The target was a helix-turn-helix domain from a putative Ltp-like, surface-exposed lipoprotein of a Terrabacteria-group bacterium. Its sequence was: MSAFSREGLIEQLEYEGFSAADATFAVDSITVDWNVQAAKSAQDYLEMSGFSRSGLIEQLVYEGFTPAQAEYGVAAAGL

The site spanned several helices and neighbouring loops. The binder was a nanobody, numbered here sequentially rather than by an antibody scheme, and it began as: EVQLVESGGGLVQAGGSLRLSCVASGINIRNYVMAWYRQPPGNERDWVATIVLDLTKYADSVKGRFTVSRDNAKNTLYLQMNSLEPEDTATYYCWDQLSDIWGQGTLVTVSS

Predicted starting complex, target first:
């Protein structure tokens, strides 16, 4: 998966060995357009399989995107 | 358009040092999660190091030998490689985690 939610990026940094505090601080200190990340995630899912609009929104929320980000991402991917 | 261009690879004897550069355009690297990966001949890409803000982490295999840094004025990421071993032979890539953009790579060959 090439796209990250806020929570997903924090988890990736923790996997690389950053403490929870450092990972959270770093992710909240850099500039990230989470709507763009949601759009990338939605597009990646659609390339792998079919989804309903509501199903894809739910998948993105499960991955840690906010509902607004998920709705934006799914719309940007064409649903 | 994000582009990453690696350079600085070459042939070096075991025990030697090299400094790799990754020049970025289309992003400000100080605001991104940047990483170095390497791909040994015939193998998968392996994580080497990550830098975000002033925080760094390294794979166990390179700790104490490799140092990642950046020059924000030149928008350039560096990998200083010391005490090189033949096992470090690989194509080295820089990577922007958020854009999922890779450079084209620079080959490092460490001879015994």
């Amino acid at each position: 998966m090439s796209a990250f939610s806020r929570e997903g990026l924090i988890e990736q940094l923790e996997y690389e060995g950053f403490s929870a505090a450092d990972a959270t601080f770093a992710v909240d200190s850099i500039t990230v357009d989470w709507n763009v990340q949601a759009a990338k995630s939605a597009q990646d899912y659609l390339e792998m399989s079919g989804f309903s609009r509501s199903g894809l929104i739910e998948q993105l929320v499960y991955e840690g995107f906010t509902p607004a980000q998920a709705e934006y991402g799914v719309a940007a991917a064409g649903l | 358009e994000v582009q990453l261009v690696e350079s600085g690879g070459g042939l070096v004897q075991a025990g030697g040092s090299l400094r790799l550069s990754c020049v970025a355009s289309g992003i400000n690297i100080r605001n991104y999660v940047m990483a170095w990966y390497r791909q040994p001949p015939g193998n998968e890409r392996d994580w080497v190091a990550t830098i975000v803000l002033d925080l760094t982490k390294y794979a166990d295999s390179v700790k104490g030998r490799f140092t990642v840094s950046r020059d924000n004025a030149k928008n350039t990421l560096y990998l200083q490689m010391n005490s090189l071993e033949p096992e470090d032979t690989a194509t080295y890539y820089c990577w922007d985690q958020l854009s999922d953009i890779w450079g084209q790579g620079t080959l490092v060959t460490v001879s015994s």

The binder's CDR2 loop lay across target Glu16, Gly17 and Phe18 and reached the surface from Asp22 to Ile30, while CDR3 met target Ser2, Leu9, Glu16, Val32, Gln37 and Lys40. All structures and binding outcomes were computed, not measured.

The first step, N31A/L53K, was computed to be negative for binding against the starting design. Binder Asn31 in CDR1 had only grazed target Ile30 and Thr31, whereas Leu53 in CDR2 had rested on target Phe25, Ala26, Ser29 and Ile30. The variant could not be placed reliably. A charge on that largely nonpolar patch was a plausible cause, though neither swap was tested alone.

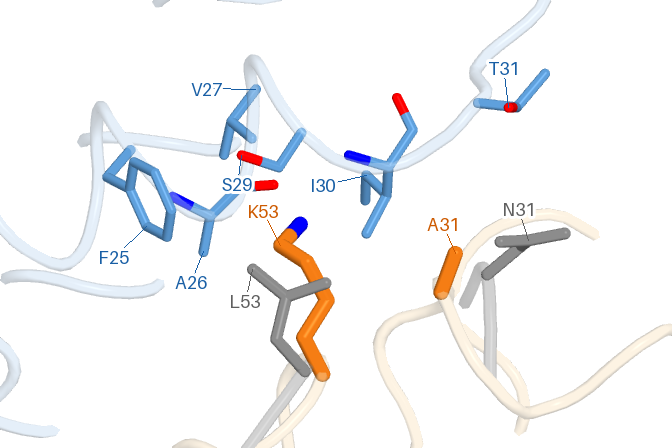
N31A/L53K laid onto the earlier pose, with old side chains gray, new ones orange and target residues, including Phe25 and Ile30, blue. The close-ups each come from a single predicted structure, whose polar contacts are dashed; the discussion ignores those that don't recur across predictions.

With V52F/S99E, binding was predicted to be poorer, and no dependable pose emerged. Binder Val52 had fitted against target Phe18 and Ala26, where a ring may have been too bulky. The backbone of binder Ser99 had hydrogen-bonded to target Lys40, and its swap could also have contributed.

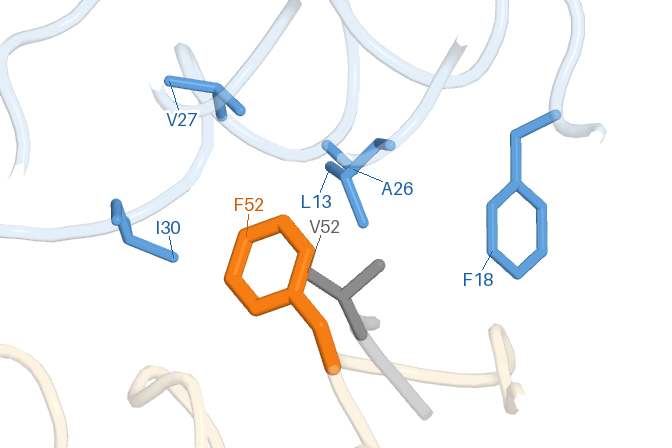
V52F with target Leu13, Phe18 and Ala26.

For K57Q, predicted binding was higher, and this became the working design. Binder Lys57 in CDR2 had touched target Gly17 and Phe18 and hydrogen-bonded to the Gly17 backbone. Glutamine kept all of that and added packing against target Glu16, suggesting that a shorter, neutral side chain fitted more closely.

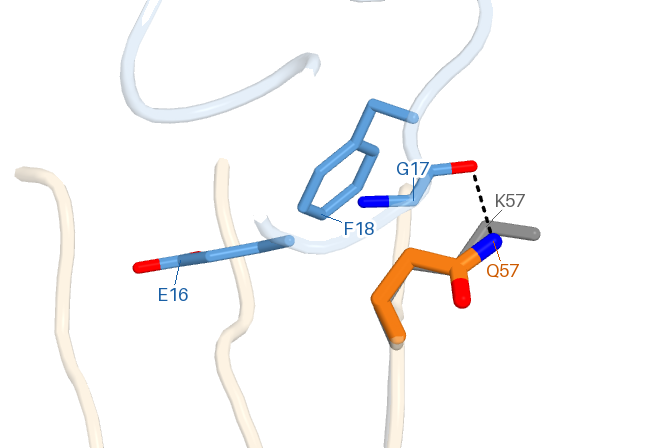
K57Q with target Glu16, Gly17 and Phe18.

According to the structural model, Q57R decreased binding, so glutamine stayed. Arginine made the same contacts as lysine and likewise missed target Glu16. Despite the nearby acid, a long, positive side chain apparently offered no advantage.

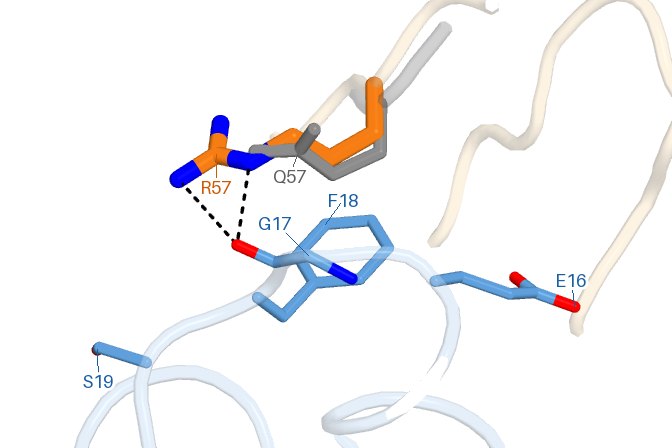
Q57R with target Glu16 through Ser19.

Computed against the working design, L98T was flat for binding and was not kept. Threonine in CDR3 still touched target Leu9 and Val32 and retained the backbone hydrogen bond to Gln37, but not to Lys40. Elsewhere, binder Val33 and Trp95 reached target Leu9 and Met1 respectively, while binder Asp100 approached the like-charged target Asp44. Gains and losses may have cancelled.

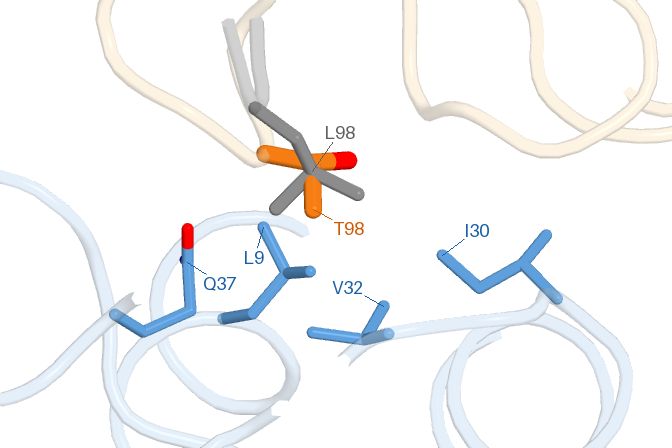
L98T with target Leu9, Val32 and Gln37.

With Q57Y, binding was expected to be far poorer, and the variant had no trustworthy pose. A rigid ring probably could not fit where binder Gln57 had hydrogen-bonded to the backbone of target Gly17.

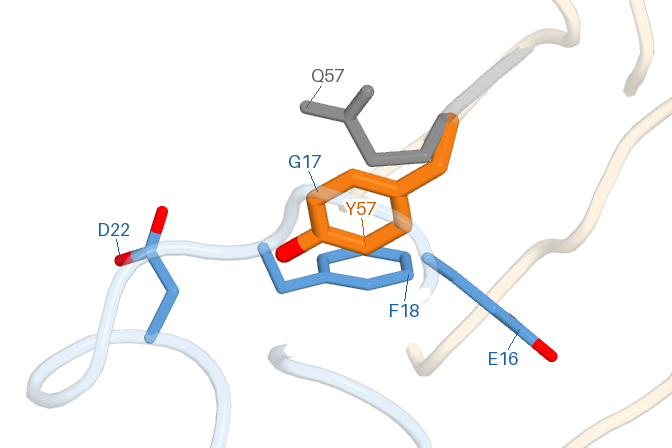
Q57Y laid onto the earlier pose, with target Glu16, Gly17 and Phe18.

For R30W, modelled binding was steady, and the swap was left behind. Binder Arg30 in CDR1 had no consistent target contact, and tryptophan merely brushed target Ile30, apparently too peripheral to matter. Meanwhile, binder Val33 gained target Leu9 and binder Leu53 lost target Ser29.

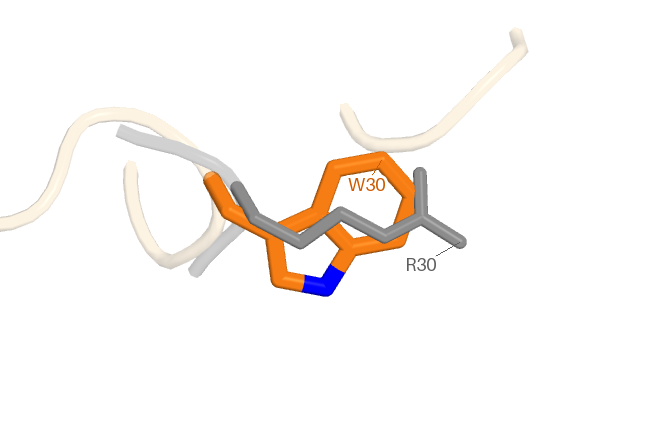
R30W, with no target residue close enough to be drawn.

In the model, L53I/D100N decreased binding. Binder Ile53 kept target Ser29 and Ile30 but lost Phe25 and Ala26, perhaps because isoleucine branches nearer the backbone than leucine. In CDR3, Asn100 still touched target Ser2 but lacked the aspartate's hydrogen bond. Either loss could have mattered.

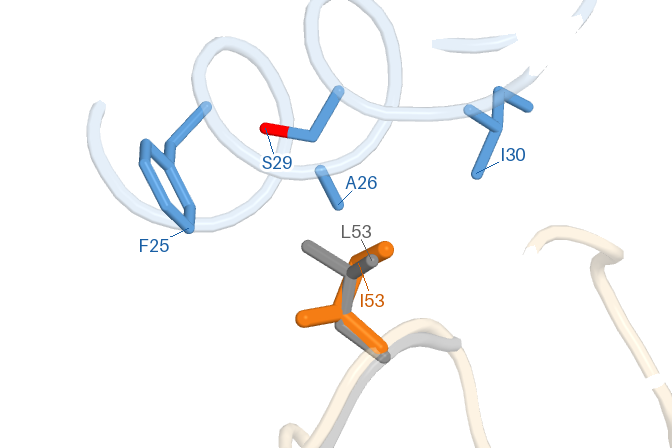
L53I with target Phe25, Ala26, Ser29 and Ile30.

L53T/L55W was computed to be strongly negative for binding, with no reliable placement. The two CDR2 leucines had covered adjoining surfaces, Leu55 lying on target Phe18 and Asp22. Shrinking one while enlarging the other may have spoiled the loop's fit.

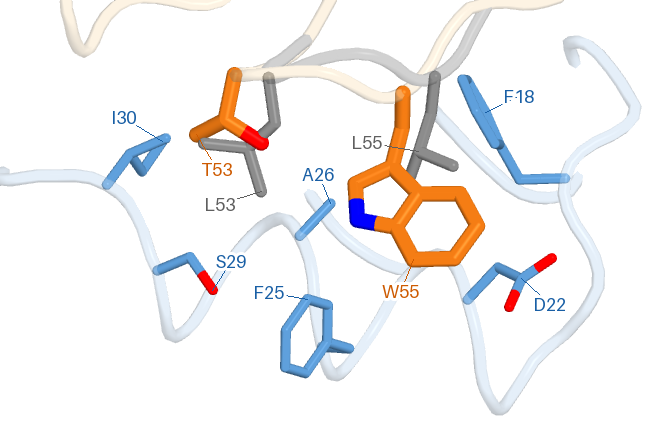
L53T/L55W with target Phe18, Asp22, Phe25 and Ile30.

With T50L, binding was predicted to be much poorer, and the pose became uncertain. Binder Thr50 in CDR2 had hydrogen-bonded to target Glu16 and leaned on Phe18. Leucine added bulk and removed the hydroxyl, probably crowding the glutamate while depriving it of a partner.

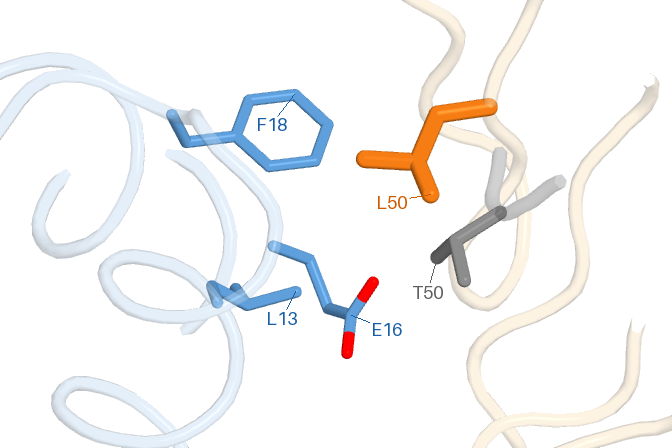
T50L with target Leu13, Glu16 and Phe18.

For L53T/D100N, predicted binding was lower. The smaller binder Thr53 lost target Phe25 and only skimmed the remaining patch, while Asn100 traded target Ser2 for a hydrogen bond to the Met1 backbone. Binder Val33 gained target Leu9 and binder Gln97 a hydrogen bond to target Glu16, evidently without making up the difference.

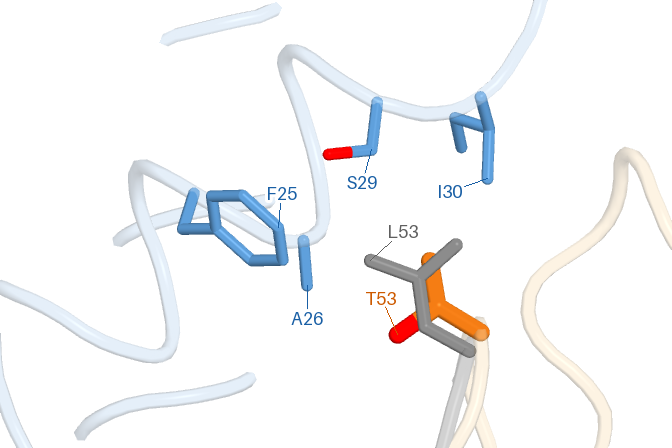
L53T with target Phe25, Ala26, Ser29 and Ile30.

According to the model, L53P sharply decreased binding and left no credible pose. Made alone, this swap showed that binder position 53 itself mattered. Proline lacks leucine's reach toward target Phe25 and constrains the backbone, so it may also have distorted CDR2.

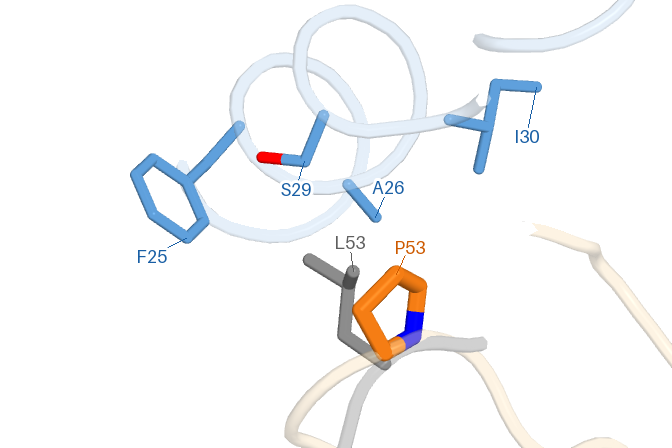
L53P with target Phe25, Ala26, Ser29 and Ile30.

The computed effect of T50K was strongly negative for binding, with no settled pose. Lysine might in principle have paired with target Glu16, but like leucine it was probably too large for the space binder Thr50 occupied beside target Phe18.

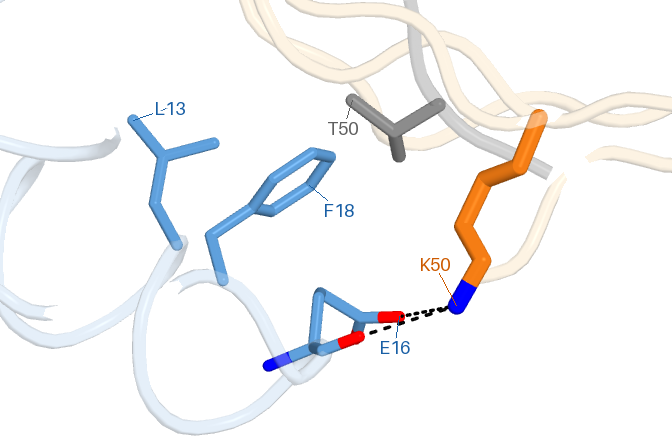
T50K with target Leu13, Glu16 and Phe18.

With L55I/L98F, binding was expected to be far poorer, and the complex could not be modelled confidently. Binder Leu55 had met target Phe18 and Asp22, and binder Leu98 had nestled against target Leu9 and Val32. Both replacements were hydrophobic, pointing to shape as the problem, though the blame could not be divided.

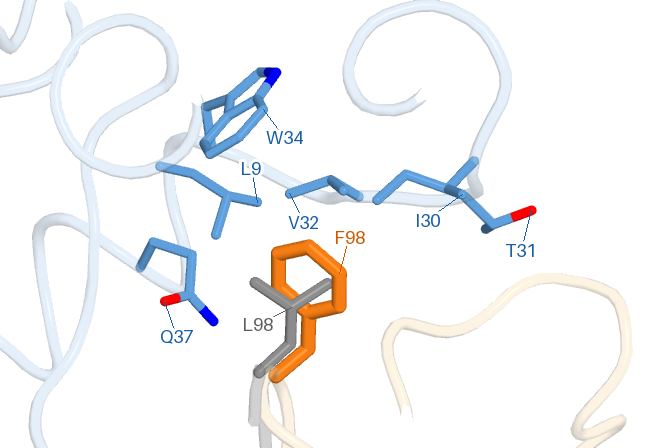
L98F with target Leu9, Val32, Trp34 and Gln37.

For Q97I/S99T, modelled binding was higher, and both swaps joined K57Q in the working design. Binder Gln97 had by then rested on target Phe4; isoleucine reached both Phe4 and Leu9, although binder Leu98 gave up Leu9. Binder position 99 only grazed target Lys40 before and after. Better hydrophobic packing at 97 was the likelier explanation, but it was not isolated.

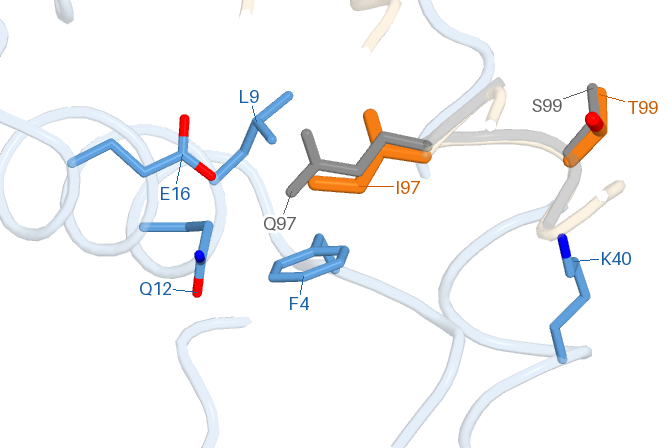
Q97I/S99T with target Phe4, Leu9 and Lys40.

In the model, L53R/D100S greatly decreased binding. Binder Arg53 touched and hydrogen-bonded to target Ser29 but abandoned Phe25, Ala26 and Ile30, while binder Ser100 left target Ser2 to bond with the Met1 backbone. The new polar contacts seemed poor compensation for the lost packing.

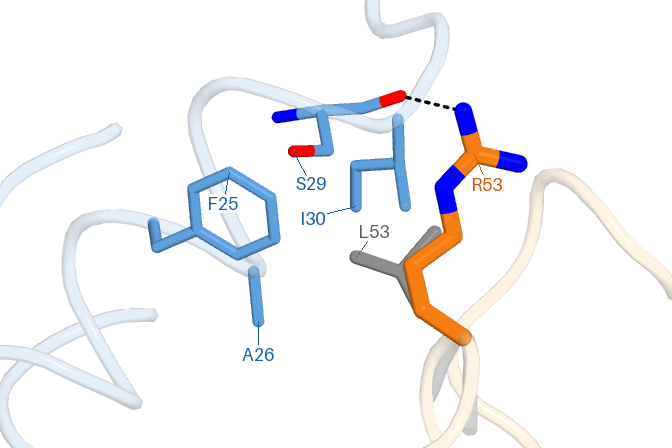
L53R with target Phe25, Ala26, Ser29 and Ile30.

Computed against the working design, I97M/D100N was positive for binding and was kept. The longer, flexible binder Met97 retained target Phe4 and Leu9 and added Gln12, while binder Asn100 touched target Ser2 as aspartate had. Methionine's reach may have helped, as may removing a charge, but their effects were not separated.

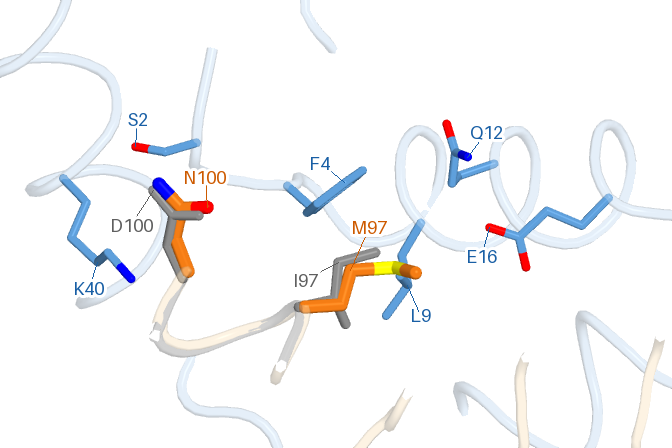
I97M/D100N with target Ser2, Phe4, Leu9 and Gln12.

The best design overall thus carried K57Q/Q97M/S99T/D100N. It was predicted to bind far better than the start, with moderate confidence in its modelled interface, and its sequence was: EVQLVESGGGLVQAGGSLRLSCVASGINIRNYVMAWYRQPPGNERDWVATIVLDLTQYADSVKGRFTVSRDNAKNTLYLQMNSLEPEDTATYYCWDMLTNIWGQGTLVTVSS

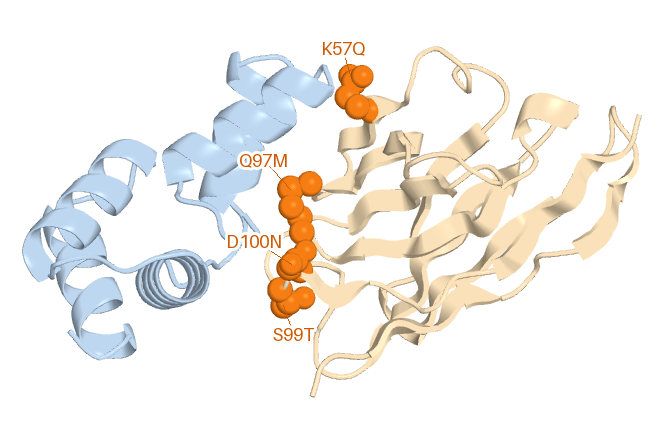
The final complex, with the target pale blue, the binder pale orange and side chains that differ from the start as orange spheres.

The predictions favored a closely fitted CDR2: a small, hydrogen-bonding threonine at 50 for target Glu16, valine at 52 and leucine at 55 around target Phe18, leucine at 53 across target Phe25, Ala26 and Ile30, and neutral glutamine at 57 beside the target Gly17 backbone. In CDR3, they favored a flexible hydrophobic residue at 97 against target Phe4 and Leu9, in company with Thr99 and Asn100, and accepted leucine or threonine at 98 against target Val32. They disfavored larger residues at 50, positive or aromatic ones at 57, and designs with charged, shortened or differently branched residues at 53. Aromatic rings at 52, 55 and 98 also looked best avoided, although that evidence came only from paired swaps.